Engineer: The target is a bacterial PIN domain-containing protein, possibly just one domain of it, and the binder is a nanobody.

Target: MNHTPYPVVLDACVLYPSFLRDLLIRLGLTGLYQPKWSAIIENEWQRHLLANRTDLTEDQIQRTAMLMNKAVPDAMVTGFEPLIDSIDLPDVDDRHVAAAAVRSNAEIIVTFNLKDFLAPALDAFGIEALHPDDFG

Starting binder: DVQLVESGGGVVQPGGSLRLSCVASGYSVGALLVGWYRQAPGKEREKVAHIDPGGNTDYADSAKGRFTISRDESKNTVYLQMNSLRPEDTAAYYCRALRFSRPGDYWGQGTLVTVSS

Computed backbone of the complex, before any changes:
Amino acid sequence: MNHTPYPVVLDACVLYPSFLRDLLIRLGLTGLYQPKWSAIIENEWQRHLLANRTDLTEDQIQRTAMLMNKAVPDAMVTGFEPLIDSIDLPDVDDRHVAAAAVRSNAEIIVTFNLKDFLAPALDAFGIEALHPDDFG
Amino acid sequence: DVQLVESGGGVVQPGGSLRLSCVASGYSVGALLVGWYRQAPGKEREKVAHIDPGGNTDYADSAKGRFTISRDESKNTVYLQMNSLRPEDTAAYYCRALRFSRPGDYWGQGTLVTVSS
Repeated sequence: MNHTPYPVVLDACVLYPSFLRDLLIRLGLTGLYQPKWSAIIENEWQRHLLANRTDLTEDQIQRTAMLMNKAVPDAMVTGFEPLIDSIDLPDVDDRHVAAAAVRSNAEIIVTFNLKDFLAPALDAFGIEALHPDDFG
Repeated sequence: DVQLVESGGGVVQPGGSLRLSCVASGYSVGALLVGWYRQAPGKEREKVAHIDPGGNTDYADSAKGRFTISRDESKNTVYLQMNSLRPEDTAAYYCRALRFSRPGDYWGQGTLVTVSS
């Protein structure tokens, strides 16, 4: 039986914790879904690691991102930036996540920040935000 | 905007316990990187503990084994359980939160902890 795995955008807050990041990537590699992220999402979790994890160096953080993209070469979403201003989310700083979901035809955003993604505009695109516990 | 309100400070004897609370509003605490910091008179503010959205915790050496940071998402609250308190734990304790999608941080007003015999 053929079941095409669907794209899922992973928000920065679910990629920040190393155990959860590794679990989500491993699940994608099994073919259960197609992980998606963007350069903006990468920059968000990387900068917070660098600022708040004094045990981690910039080189280690950059190597982690490189290995993620090598493991999931189709995850990087590009070309979504023109969509950002058209996404009617109340928090403008979260619009890029939804824009990446629209660009990649994702129906799910995995995030801890569910309230910010319950806008009617996302319902119109058929996009649902899920907590990682509910996704897996 | 995230707003943080600390409570639970007070005066306790050495060896005693206190539980600090940090109630967040305006944002889900489960999506924040939240930490406790403290500042004793005449000293720099220092990290005590952090909890990330995945529930991973990190502690300063002075806090390990005595303090526990935890989160209750149903109350939008982060706690610092402080056991085996010592006079050197006397400080103003501050809650700090960070959003991933926005630079900058948010601070509470602080709550005073005094450990004295």

What is the site like?

Analyst: It spans helices bearing the target's Tyr16, Arg47, His48, Asn52, Asp93 and Asp94, and loops bearing Pro17, Asp91 and Phe112. Numbering is sequential along each chain. All structures and outcomes here are computed, not measured.

Engineer: The starting binder is our baseline. Would changing its tyrosine 27 to phenylalanine and serine 28 to tyrosine hurt binding?

Analyst: Yes, it's predicted to hurt. In CDR1, Phe27 still touches target Asn113 but lacks the hydroxyl that hydrogen-bonded to it, while Tyr28, like the serine, only grazes target Phe112. The binder's Phe100 also loses a backbone hydrogen bond to target Arg47.

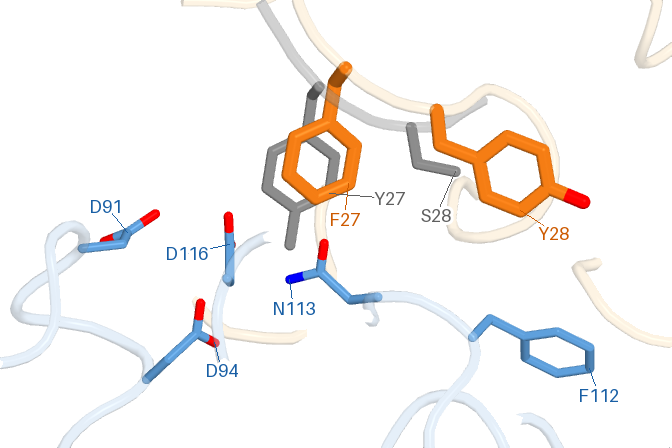
Tyrosine 27 to phenylalanine and serine 28 to tyrosine near target Phe112 and Asn113, with old side chains gray, new ones orange and target residues blue. The close-ups each come from a single predicted structure, whose polar contacts are dashed; the description keeps to bonds found in a majority of the models.

Engineer: With glycine 54 to alanine and aspartate 58 to glutamate, should we expect improvement?

Analyst: Yes, improvement is expected, and this becomes the baseline. In CDR2, alanine's methyl rests against target Pro17, which glycine only brushed. The longer Glu58 just reaches target Asn52 and Arg53, and the binder's framework Lys47 gains a hydrogen bond to that asparagine's backbone. Either change could be responsible.

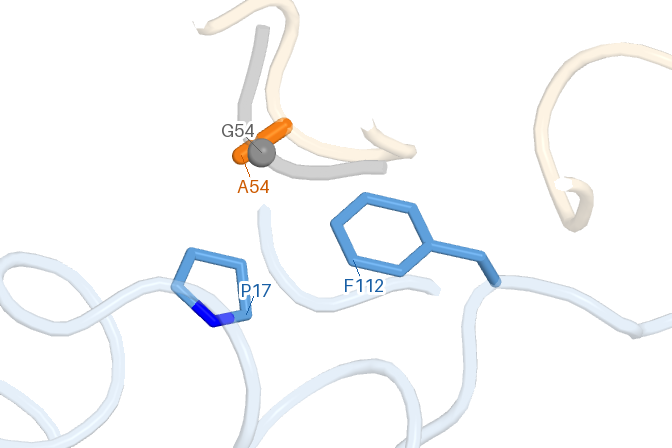
Glycine 54 to alanine, with target Pro17 and Phe112.

Engineer: With glutamate 58 to lysine and arginine 96 to tyrosine, is binding tightened or loosened?

Analyst: Greatly loosened, by the look of the prediction, which finds no reliable binding position. Arg96, in CDR3, had hydrogen-bonded to target Asn52. Lysine also puts a positive charge near target Arg53, so repulsion may contribute.

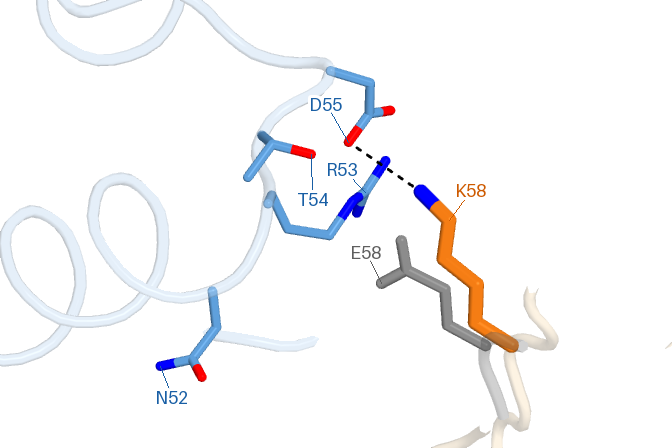
Glutamate 58 to lysine, with target Asn52, Arg53 and Asp55.

Engineer: Do aspartate 52 to glycine and serine 101 to tryptophan sacrifice binding strength?

Analyst: Yes, much predicted strength is sacrificed, and no convincing complex forms. The binder's Asp52 lay against target Tyr16 and Pro17, while Ser101 touched target Asp93 and hydrogen-bonded to Asp94. Glycine removes a contacting side chain, and tryptophan may be too bulky among those acids.

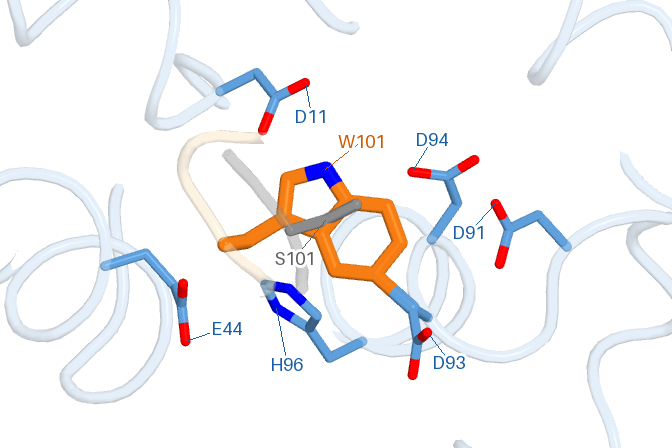
Serine 101 to tryptophan, with target Asp91, Asp93 and Asp94.

Engineer: What follows from proline 53 to glycine with arginine 96 to lysine?

Analyst: Decline, predicted to be steep, with the binder's placement uncertain. Pro53 sat against target Phe112, and glycine gives up both that ring contact and proline's rigidity. Lysine keeps the charge but may miss Arg96's bond to target Asn52.

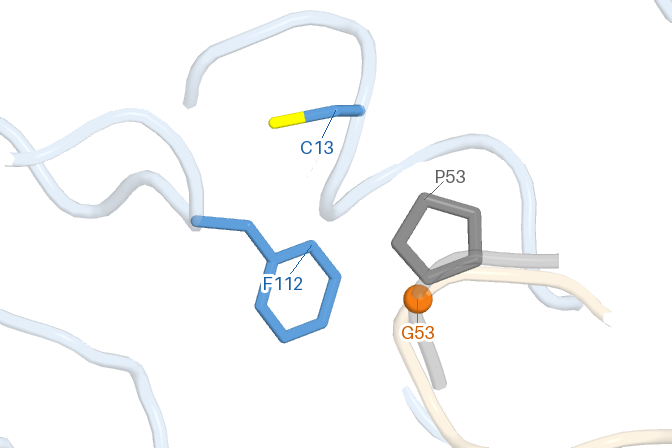
Proline 53 to glycine, with target Cys13 and Phe112.

Engineer: Would leucine 33 to tyrosine and asparagine 56 to arginine hurt?

Analyst: Yes, they're predicted to hurt badly, leaving no trustworthy docking. Leu33, in CDR1, fitted against target Tyr16 and Asn52, while Asn56, in CDR2, skimmed target Pro17. Both replacements are larger, so crowding at either spot is plausible.

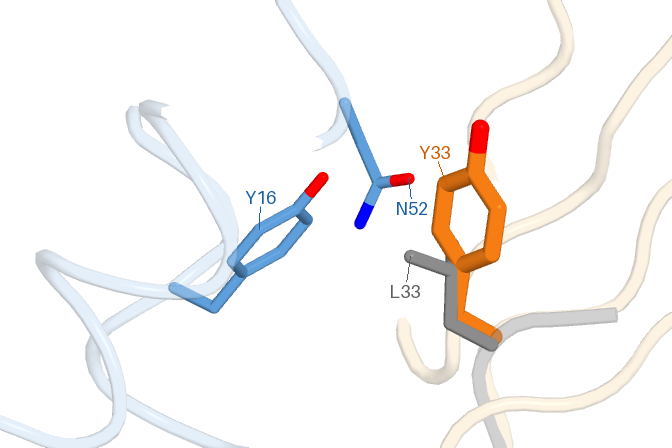
Leucine 33 to tyrosine, with target Tyr16 and Asn52.

Engineer: If we introduce alanine 54 to phenylalanine and phenylalanine 100 to isoleucine, should the binder improve?

Analyst: No, expect a large decline, with no dependable modelled complex. Phe100, in CDR3, nestled among target Cys13, Tyr16 and His48, where branched isoleucine may fit poorly. A ring at 54 could also overfill the space beside target Pro17.

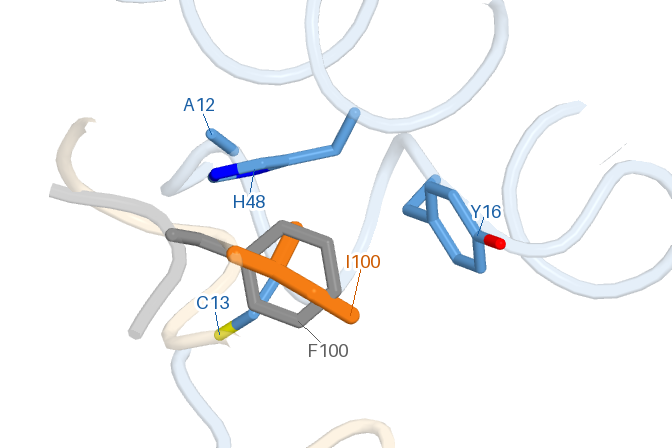
Phenylalanine 100 to isoleucine, with target Cys13, Tyr16 and His48.

Engineer: Do glycine 30 to leucine and phenylalanine 100 to methionine tighten or loosen binding?

Analyst: They loosen it sharply in the prediction, which cannot settle on a placement. Flexible methionine may be a poor substitute for Phe100's flat ring against target Tyr16 and His48. However, leucine also adds bulk in CDR1, where Gly30 grazed target Phe112.

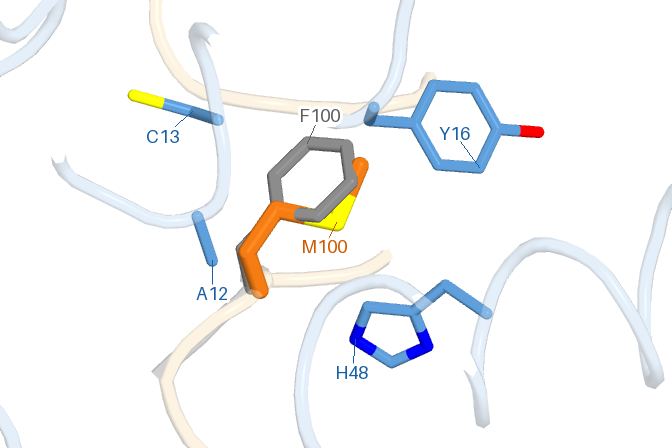
Phenylalanine 100 to methionine, with target Cys13, Tyr16 and His48.

Engineer: Do glutamate 58 to glycine and arginine 99 to threonine sacrifice strength?

Analyst: Yes, a great deal is predicted to go, and the binding arrangement is unresolved. Arg99, in CDR3, formed a salt bridge with target Asp91, which short, neutral threonine cannot replace. Glycine also removes Glu58's light contact with target Asn52 and Arg53.

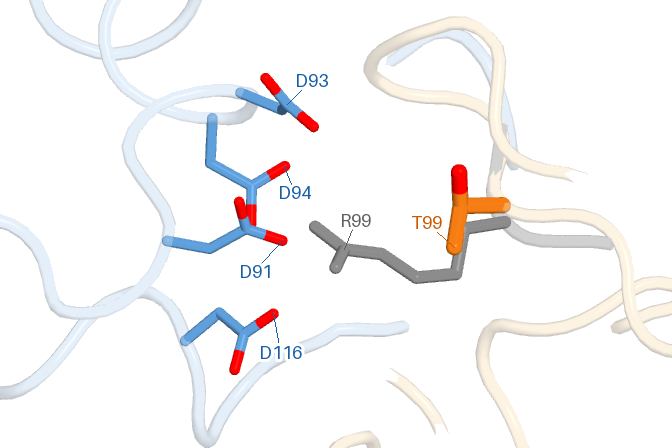
Arginine 99 to threonine, with target Asp91, Asp93 and Asp94.

Engineer: What verdict describes leucine 98 to glutamate with proline 103 to aspartate?

Analyst: Improvement, as predicted, so both CDR3 changes join the baseline. Glu98 keeps leucine's contact with target His48 and adds hydrogen bonds to it and to target Asn52. Asp103 forms a salt bridge with target Arg47, which proline scarcely reached. Acids seem to suit this polar helix face.

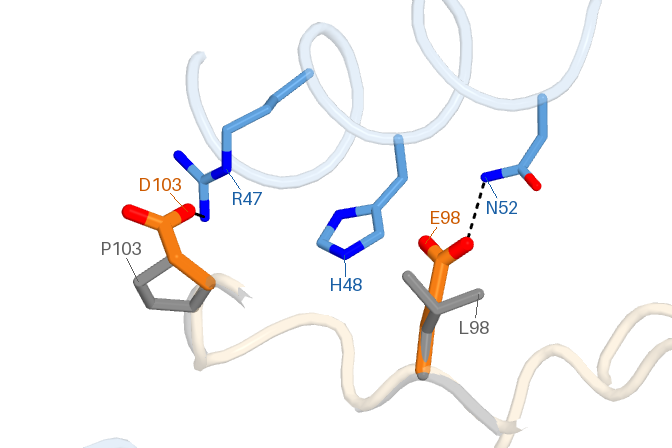
Leucine 98 to glutamate and proline 103 to aspartate, with target Arg47, His48 and Asn52.

Engineer: Would aspartate 52 to asparagine and arginine 96 to isoleucine hurt?

Analyst: No, likely no real effect on predicted binding, and the baseline stays. The binder's new asparagine keeps the contacts with target Tyr16 and Pro17, suggesting shape matters more than charge there. Arg96 only brushes target Asn52 in this baseline, so isoleucine has little to lose, perhaps because Glu98 now supplies that hydrogen bond.

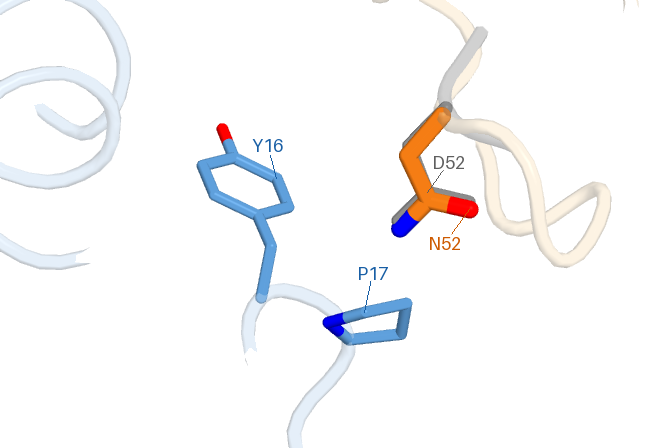
Aspartate 52 to asparagine, with target Tyr16 and Pro17.

Engineer: Should we expect improvement from histidine 50 to valine and arginine 99 to tyrosine?

Analyst: No, expect a large decline. Tyr99 keeps the backbone hydrogen bond to target His48 but loses the salt bridge to target Asp91, and Val50, in CDR2, loses a faint contact with target Asn52. New contacts from the binder's Tyr27 to target Asp116, and Glu58 to target Arg53, don't compensate. The lost charge is the likelier cause.

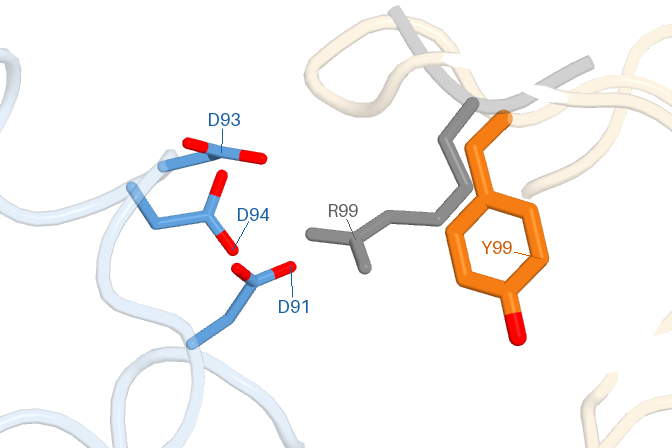
Arginine 99 to tyrosine, with target Asp91, Asp93 and Asp94.

Engineer: With tyrosine 27 to arginine and aspartate 105 to alanine, is binding tightened or loosened?

Analyst: Tightened, by the look of the model, making this the baseline. Arg27 trades tyrosine's hydrogen bond to target Asn113 for salt bridges with target Asp91 and Asp116. Position 105, in CDR3, has no lasting contact either way. The binder's His50 settles against target Asn52 and its Arg102 gains a backbone hydrogen bond to target His48, though its Asp1 comes unfavorably near target Asp91.

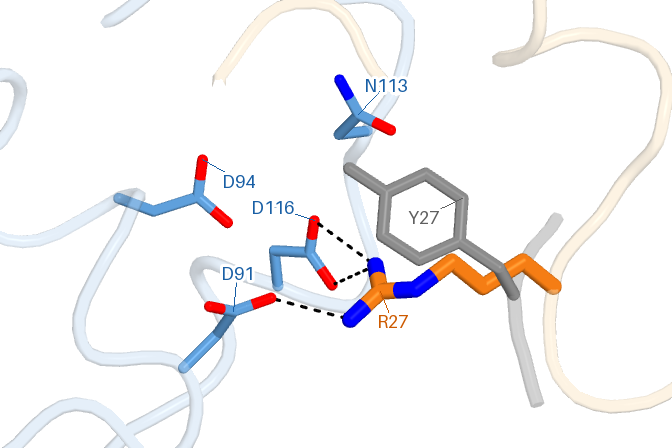
Tyrosine 27 to arginine, with target Asp91, Asn113 and Asp116.

Engineer: Do phenylalanine 100 to tryptophan and aspartate 103 to phenylalanine sacrifice strength?

Analyst: Yes, the predicted loss is large. Trp100 keeps the same target partners, so its contacts don't explain the drop. Phe103 touches target Arg47 but cannot form the salt bridge, and the binder's Arg102 loses its backbone bond to target His48. Those losses seem to outweigh relief of the repulsion at the binder's Asp1.

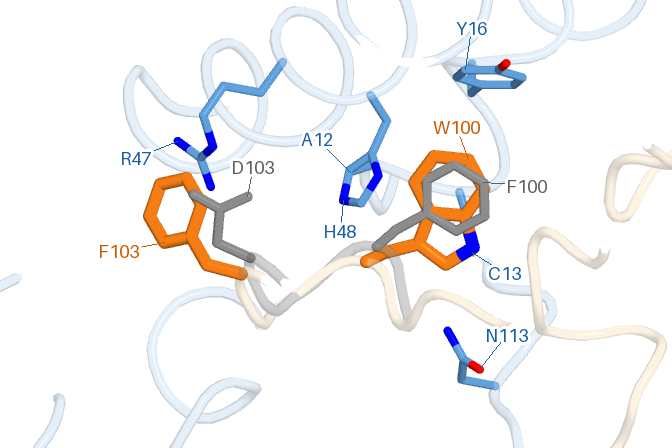
Phenylalanine 100 to tryptophan and aspartate 103 to phenylalanine, with target Tyr16, Arg47 and His48.

Engineer: And a verdict on asparagine 56 to glutamate with glutamate 58 to aspartate?

Analyst: Improvement, in the prediction, and both changes are kept. Where asparagine skimmed target Pro17, Glu56 lies against Pro17 and Phe19, hydrogen-bonding to Ser18 and to the backbone of Ser18 and Phe19. Such backbone groups near a helix's start often welcome a carboxylate. The binder's Ala54 also reaches target Leu20. Asp58 retains the salt bridge Glu58 had by now formed with target Arg53, and its unfavorable closeness to target Asp55, so position 56 probably drives the gain.

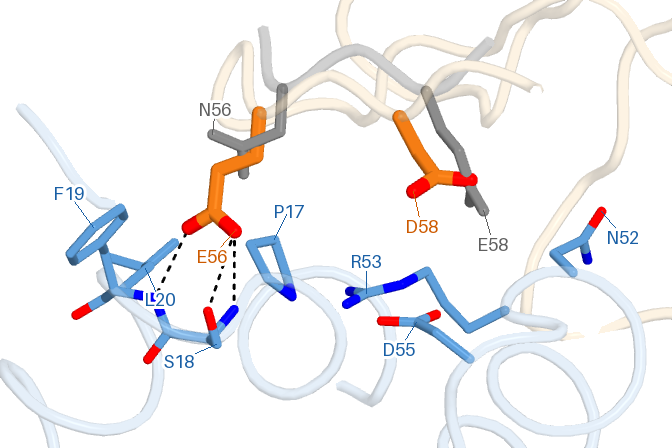
Asparagine 56 to glutamate and glutamate 58 to aspartate, with target Pro17, Ser18, Phe19 and Arg53.

Engineer: Which design is best overall?

Analyst: That one, predicted to bind far better than the start, with a confidently modelled interface. It carries Arg27, Ala54, Glu56, Glu98, Asp103 and Ala105, with 58 back to aspartate.

Final binder: DVQLVESGGGVVQPGGSLRLSCVASGRSVGALLVGWYRQAPGKEREKVAHIDPAGETDYADSAKGRFTISRDESKNTVYLQMNSLRPEDTAAYYCRAERFSRDGAYWGQGTLVTVSS

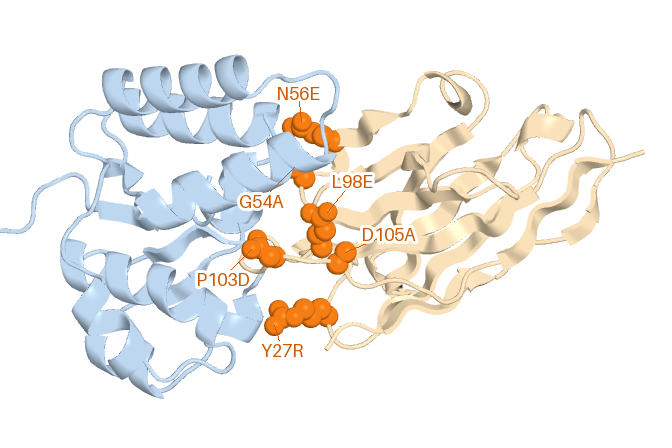
The final complex, with the target pale blue, the binder pale orange and side chains differing from the start as orange spheres.

Engineer: So what does this target want from a binder?

Analyst: The predictions favor matching charge patch by patch. The binder's arginines at 27, 99 and 102 cover the target's Asp91, Asp93, Asp94 and Asp116, with Ser101 bonding to Asp94. Acids at binder positions 58 and 103 meet target Arg53 and Arg47, while glutamates at 56 and 98 supply hydrogen bonds.

Around the target's Tyr16, Pro17 and Phe112, they favor a close fit from the binder's Phe100, Leu33, Pro53, Ala54 and an aspartate or asparagine at 52. They argue against replacing Phe100, removing charge at 99 or 103, or adding bulk at 33, 54 or 101, though changes always come in pairs, so each individual preference is an inference.